Mutating a nanobody against a YokU family protein

The target was a YokU family protein from Bacillaceae, possibly a single domain of it.

Target sequence: MQCKWCNSVNAFDSLEPAYWELPDGTRAVEMKDVPSIKCPDCDMVYIEEDMIEKIETHLMLINTKNLGATFTFKEFMDQPTLLKKNYFALNENS

Starting nanobody, numbered sequentially along the chain: QVQLVESGGGLVQAGGSLRLSCAVSGRTFSDLTVGWFRQAPGKEREFVATIRVRSGVRLYADSVKGRFTISRDTAKNMVFLQMNSLKIEDTALYYCAVSLDISDIKIGPDYGYDYWGQGTQVTVSS

Predicted starting complex, target first:
């Protein structure tokens, strides 16, 4: 695929760690295997805005108490969303 | 139009800790991505860590994972680099840098960053 930064055609999908501050501000977490792009020609590794927005939206919709300090993107996206649960109950469980 | 002032460098023994600070002005802080780079004598400037200020998403170079932590204080327009378990190989001039392109977050060459500070020296002794 085309690298956004150097326009090489050799960029490829990769899985990379990234770190987020939880929305409640209590801790930072490591997310493994985040869908990313790696360019072998300019050495850039990046996470696209659409993926960042997807992750940050999901962070706001799940109960993070069930996550440890380290988890994969798949484990993260598999968490049930609060839209199917009482959204106000999250504050009672803090 | 963005001003960056690094501080907190110094001499420290191997295994010790140091905290670098970067004061950022001239733009809305929450609209920035802020990174730390370092350059040892005779070597190319290399990526250390980056944070997207608005969301707090962070990336680290493999060489510093588990030892360094990037953070920010939005009330003070500051970014920090907490450096623990320092090694002689961490000796370098440390630069704070800002990217105005917040559409992605990235690890890699310094050309992804638009504004740079003057650097603060970190020296790790045996």
């Amino acid at each position: 695929m085309q690298c956004k930064w150097c326009n090489s055609v050799n960029a490829f999908d990769s899985l990379e760690p990234a770190y987020w501050e939880l929305p409640d501000g209590t801790r930072a977490v490591e997310m493994k295997d985040v869908p990313s792009i790696k360019c072998p020609d300019c050495d850039m590794v990046y996470i696209e805005e659409d993926m960042i927005e997807k992750i940050e939206t999901h962070l706001m919709l799940i109960n993070t108490k069930n996550l440890g300090a380290t988890f994969t993107f798949k484990e993260f996206m598999d968490q049930p969303t609060l839209l199917k649960k009482n959204y106000f109950a999250l504050n009672e469980n803090s | 139009q963005v001003q960056l002032v690094e501080s907190g460098g110094g001499l420290v023994q191997a295994g010790g800790s140091l905290r670098l600070s970067c004061a950022v002005s001239g733009r809305t802080f929450s609209d920035l991505t802020v990174g730390w780079f370092r350059q040892a004598p005779g070597k190319e400037r290399e990526f250390v860590a980056t944070i997207r200020v608005r969301s707090g998403v962070r990336l680290y170079a493999d060489s510093v994972k588990g030892r360094f932590t990037i953070s920010r204080d939005t009330a003070k327009n500051m970014v920090f680099l907490q450096m623990n378990s320092l090694k002689i190989e961490d000796t370098a001039l440390y630069y704070c840098a800002v990217s105005l392109d917040i559409s992605d977050i990235k690890i890699g060459p310094d050309y992804g960053y638009d504004y740079w500070g003057q650097g603060t020296q970190v020296t790790v002794s045996s």

All structures and binding changes described here were computed, and none was measured.

With S103R introduced in CDR3, the binder's predicted affinity for the target held about steady. Serine had hydrogen-bonded to target K4 and packed against target E49. Arginine gave up both contacts but kept the backbone hydrogen bond to E49, suggesting that the main chain mattered more here than the side chain. The starting design remained the running best.

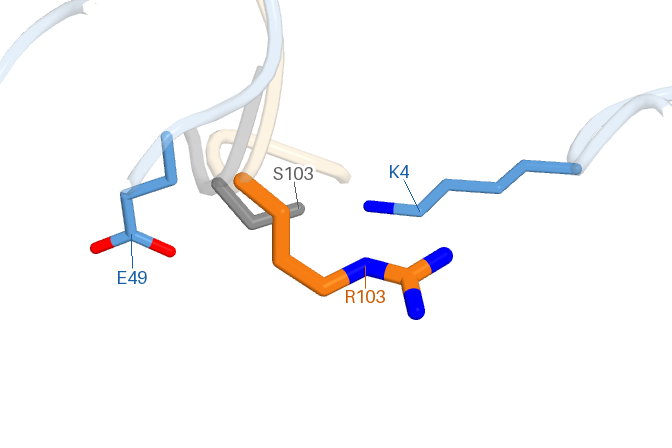
S103R near target K4 and E49, with the old side chain in gray, the new one in orange and target residues in blue. Here and below, any dashes link polar atoms that lie close in one sampled model; the text counts only contacts that most of the models share.

Bearing the V57L substitution in CDR2, the binder was predicted to bind more strongly. Valine had rested against target W20, while leucine reached both W20 and I52. Its extra length probably let it cover more of this hydrophobic patch. Binder Y111 also gained contact with target W5. This candidate became the running best.

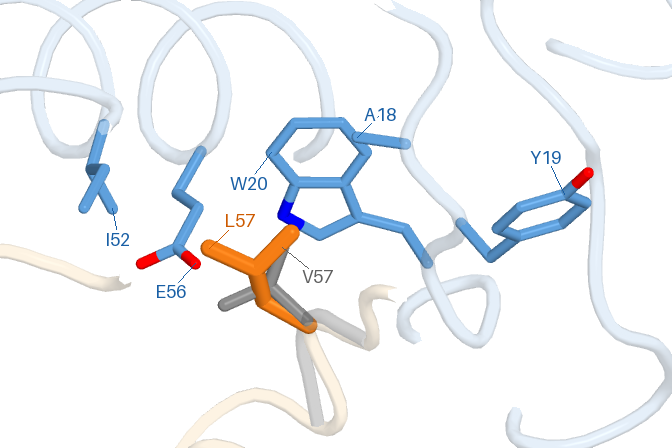
V57L with target A18, Y19, W20, I52 and E56.

For L57I, the predicted direction of binding was downward. Isoleucine touched the same target residues, W20 and I52, and binder R58 gained packing against target Y19, so the contacts did not explain the loss. Branching next to the backbone, as in valine, may have fitted less well. Leucine stayed.

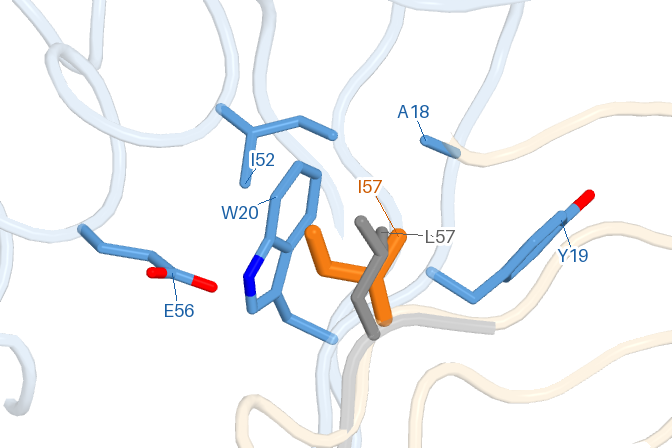
L57I with target A18, Y19, W20, I52 and E56.

With P109M in place in CDR3, the binder was expected to bind far worse. Proline had packed against target C42 and M44, but the methionine candidate could not be placed reliably on the target. A flexible chain may have been a poor substitute for a ring that restrains the backbone. The mutation was dropped.

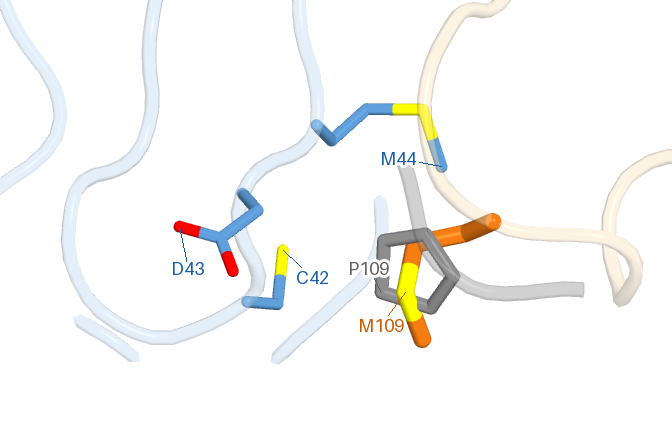
P109M with target C42, D43 and M44.

The computed consequence of L57E for complex formation was a large loss. No dependable binding arrangement emerged, leaving no new contacts to inspect. A charged carboxylate would probably be costly to bury where leucine had met target W20 and I52. The running best was unchanged.

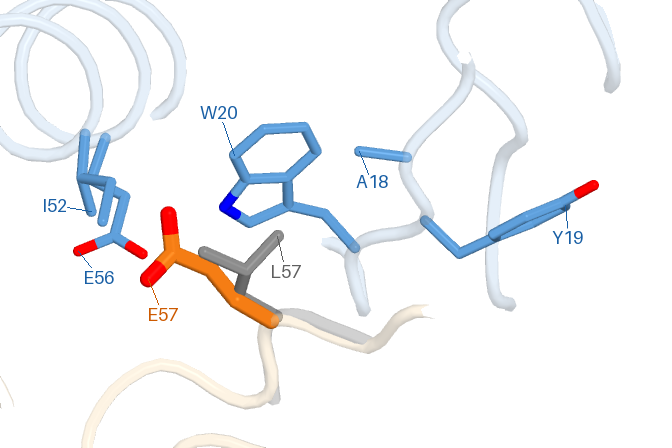
L57E laid onto the earlier design's pose, with target A18, Y19, W20, I52 and E56.

With P109Q introduced, predicted affinity fell. Glutamine still packed against target M44 and traded proline's packing on C42 for a hydrogen bond to that residue's backbone. The new bond apparently did not make up for losing the ring, and proline was kept.

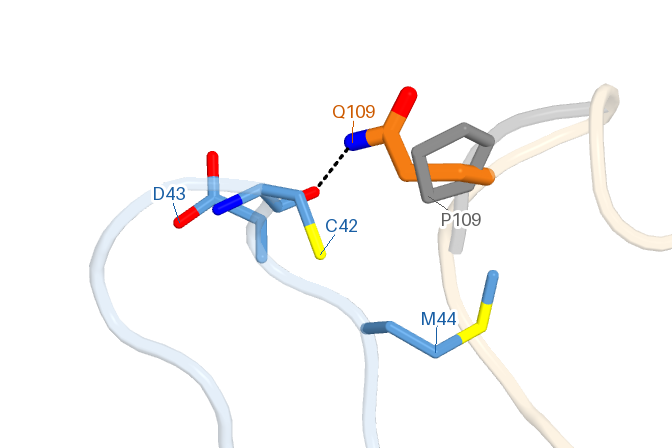
P109Q with target C42, D43 and M44.

Bearing P109F, the binder was predicted to bind less strongly. Phenylalanine made no lasting contact with the target, and the binder shifted. Its framework residues F37 and F47 met target M44 and C42, respectively, while its E46 came close to the similarly charged target D43. Binder S103 lost its hold on target E49, and binder D104 lost its salt bridge to target K4. The candidate was set aside.

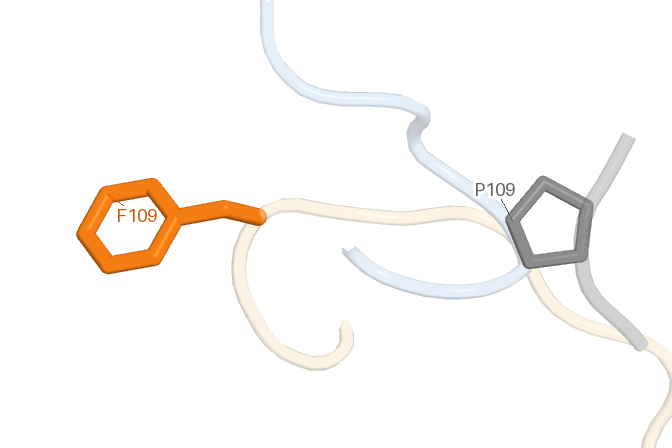
P109F with the old binder laid onto the new pose and no target residue near enough to draw.

For L57N, modelled binding went sharply downward, and the position of the binder became uncertain. Asparagine is close to leucine in size but polar, which suggested that size alone was not enough beside target W20 and I52. Leucine was retained.

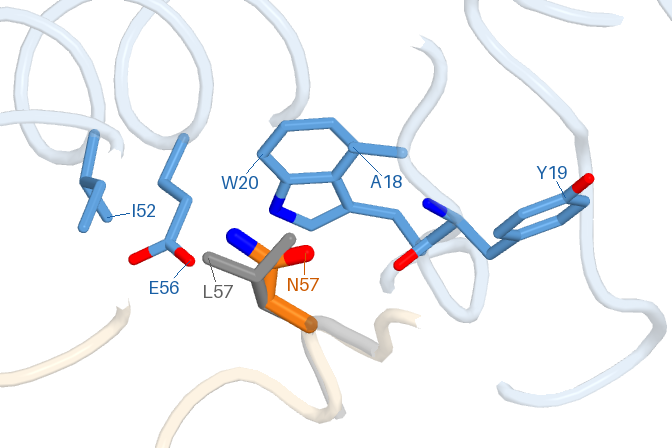
L57N laid onto the earlier design's pose, with target A18, Y19, W20, I52 and E56.

With I105F in place in CDR3, the binder was expected to bind worse. Isoleucine had packed against target I47 and I52. Phenylalanine kept the I52 contact and the backbone hydrogen bond to I47, but no longer packed on I47. Binder S103 and Y111 also lost packing against target E49 and M44, respectively. The flat ring probably fitted poorly enough to disturb the loop, and it was not kept.

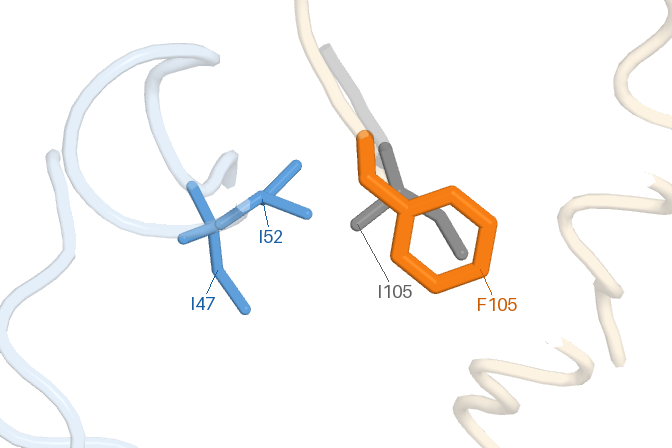
I105F with target I47 and I52.

The computed consequence of R58F, in CDR2, was a gain in binding. Arginine had packed against target E21 and formed a salt bridge with it. Phenylalanine instead lay against target Y19, W20 and A28, preserving the backbone hydrogen bond to Y19, and binder G56 gained a backbone hydrogen bond to E21. Nonpolar packing and closer pairing with this target strand seemed to outweigh the salt bridge. The candidate, carrying V57L and R58F, became the running best.

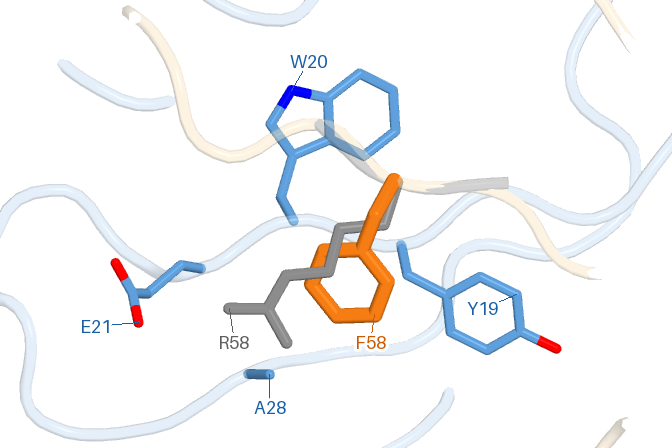
R58F with target Y19, W20, E21 and A28.

With P109F introduced into this new background, predicted affinity fell steeply. This time phenylalanine touched target C42, but it missed M44, and binder K106 lost its packing against target Y46. A new salt bridge from binder R52 to target E56 evidently did not compensate. Proline stayed.

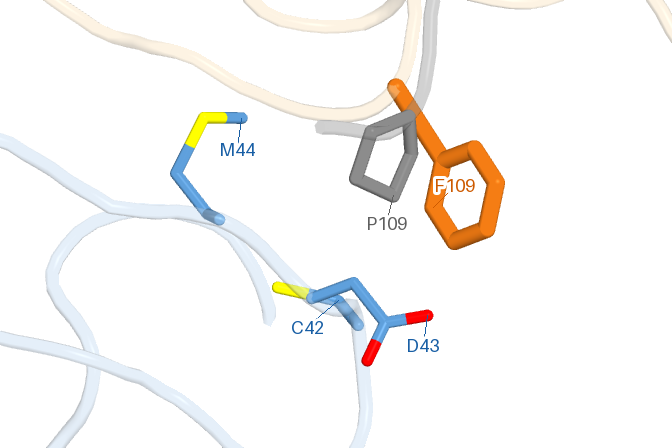
P109F with target C42, D43 and M44.

Bearing P109I, the binder was predicted to bind much less strongly. Isoleucine only grazed target C42 and M44, where proline had sat firmly. Hydrophobicity alone therefore seemed unable to replace proline's shape, and the mutation was discarded.

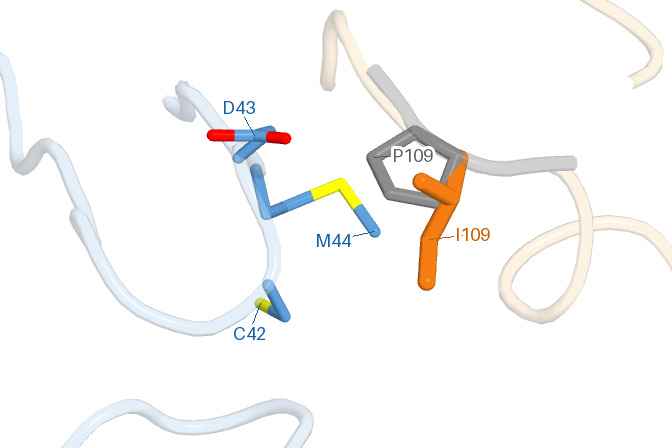
P109I with target C42, D43 and M44.

For L57G, the predicted direction was steeply downward. Without a side chain, the residue merely brushed target Y19 and W20 and no longer reached I52. Binder D104 lost its hydrogen bond to the backbone of target E49, and binder I105 lost its packing on target I47, although binder R52 gained a salt bridge to target E56. Leucine, which was kept, may thus have helped to seat CDR3 as well.

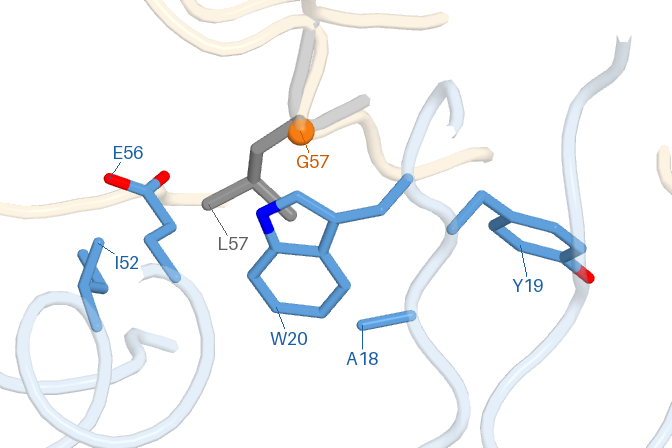
L57G with target A18, Y19, W20, I52 and E56.

With I105Y in place, the binder was expected to bind far worse, and no trustworthy complex was obtained. Tyrosine added a polar hydroxyl to the ring that had already fared poorly here, probably making it still less suited to target I47 and I52. Isoleucine remained.

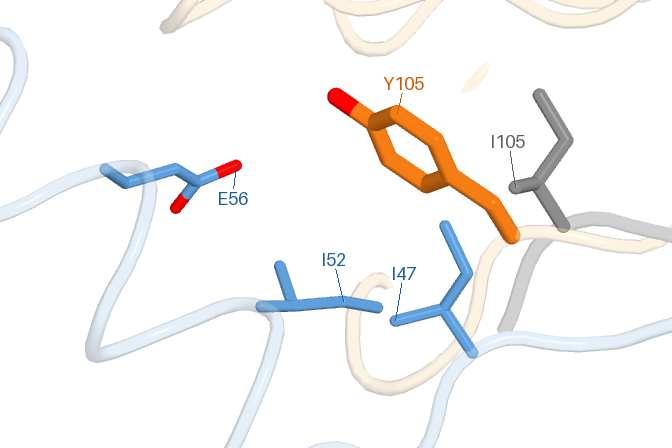
I105Y with target I47, I52 and E56.

The computed consequence of G56Y, in CDR2, was a loss of binding. Tyrosine kept glycine's backbone hydrogen bond to target E21 and added packing against it. Binder R52 gained a salt bridge to target E56, while binder D104 lost its hydrogen bond to the backbone of target E49. These mixed changes gave no clear explanation, though the loop may have needed glycine's backbone freedom. Glycine was retained.

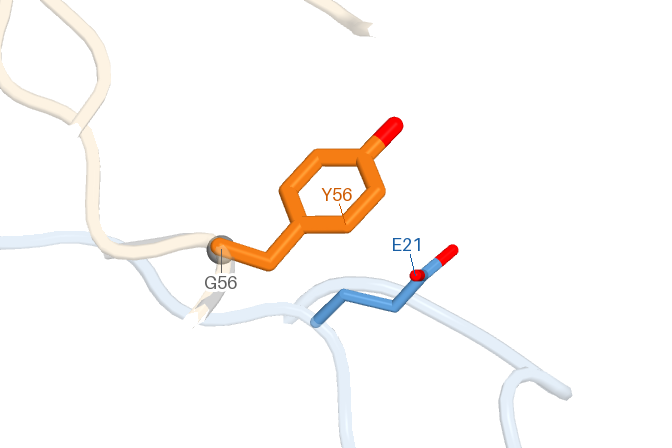
G56Y with target E21.

With P109E introduced, predicted affinity dropped sharply. Glutamate made only glancing contact with target C42 and M44, and besides lacking proline's ring, it may have been repelled by target D43. The salt bridge between binder R52 and target E56 appeared again, as in other weaker candidates. The running best stood.

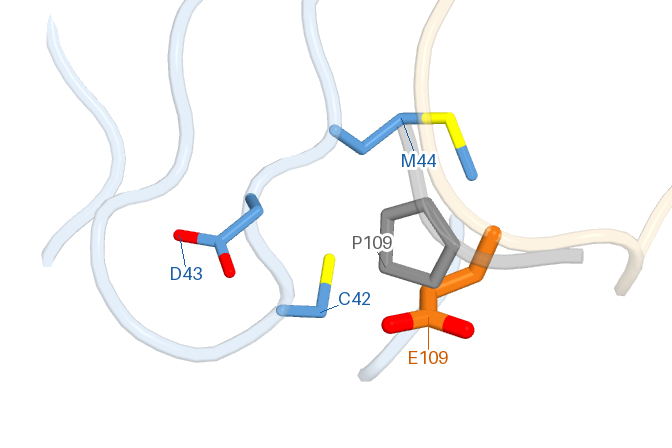
P109E with target C42, D43 and M44.

Bearing Y111F in CDR3, the binder was predicted to bind with about the same strength. Phenylalanine kept tyrosine's packing against target W5 and M44 and also touched C42. The hydroxyl therefore seemed dispensable, but removing it brought no clear benefit, and tyrosine stayed.

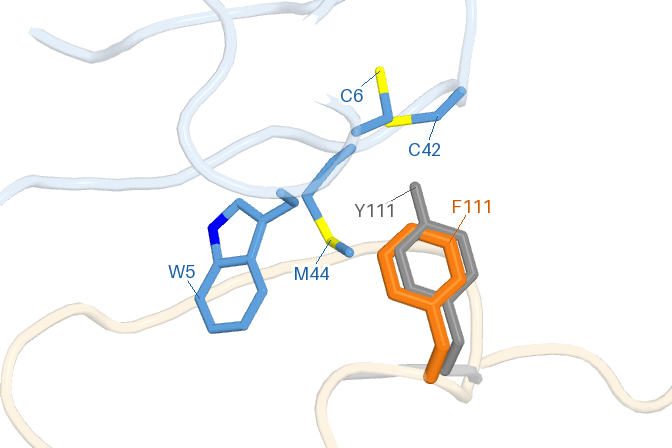
Y111F with target W5, C6, C42 and M44.

For I107F, in CDR3, modelled binding moved downward. Phenylalanine preserved the backbone hydrogen bond to target V45 and added packing against it, while binder R52 lost contact with target I52. The cause was unclear, but isoleucine's preference for an extended backbone may have suited this strand pairing. The mutation was not carried forward.

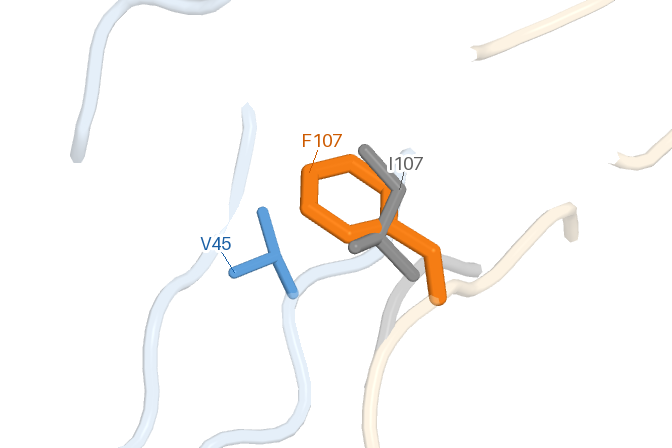
I107F with target V45.

The best design overall carried V57L and R58F. It was predicted to bind far better than the starting nanobody, with a confidently modelled interface.

Final sequence: QVQLVESGGGLVQAGGSLRLSCAVSGRTFSDLTVGWFRQAPGKEREFVATIRVRSGLFLYADSVKGRFTISRDTAKNMVFLQMNSLKIEDTALYYCAVSLDISDIKIGPDYGYDYWGQGTQVTVSS

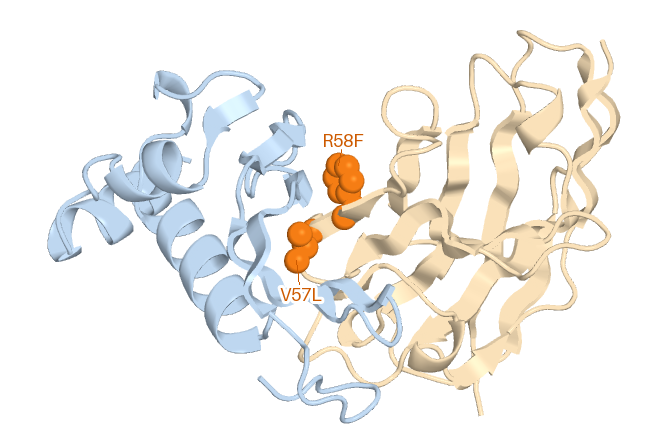
The final complex, with the target in pale blue, the binder in pale orange and the side chains that differ from the start as orange spheres.

The predictions favored a binder that paired its backbone with the target in two places. In CDR2, G56 and F58 bonded to target E21 and Y19. In CDR3, S103, I105 and I107 bonded to target E49, I47 and V45. Around this core, binder K106 packed against target W5, M44 and Y46, and binder D104, K65 and R72 formed salt bridges with target K4, E30 and E21, respectively, though none of these binder residues was varied.

For side chains, the predictions favored leucine at binder position 57 to span target W20 and I52, and phenylalanine over arginine at 58 to cover Y19, W20 and A28. They favored keeping glycine at 56, isoleucine at 105 and 107, and proline at 109 against target C42 and M44. Position 103 tolerated serine or arginine, and 111 accepted tyrosine or phenylalanine. They disfavored glycine and polar or charged side chains at 57 and, less severely, branching next to the backbone there. They also disfavored aromatic rings at 56, 105 and 107, and every replacement tried for P109.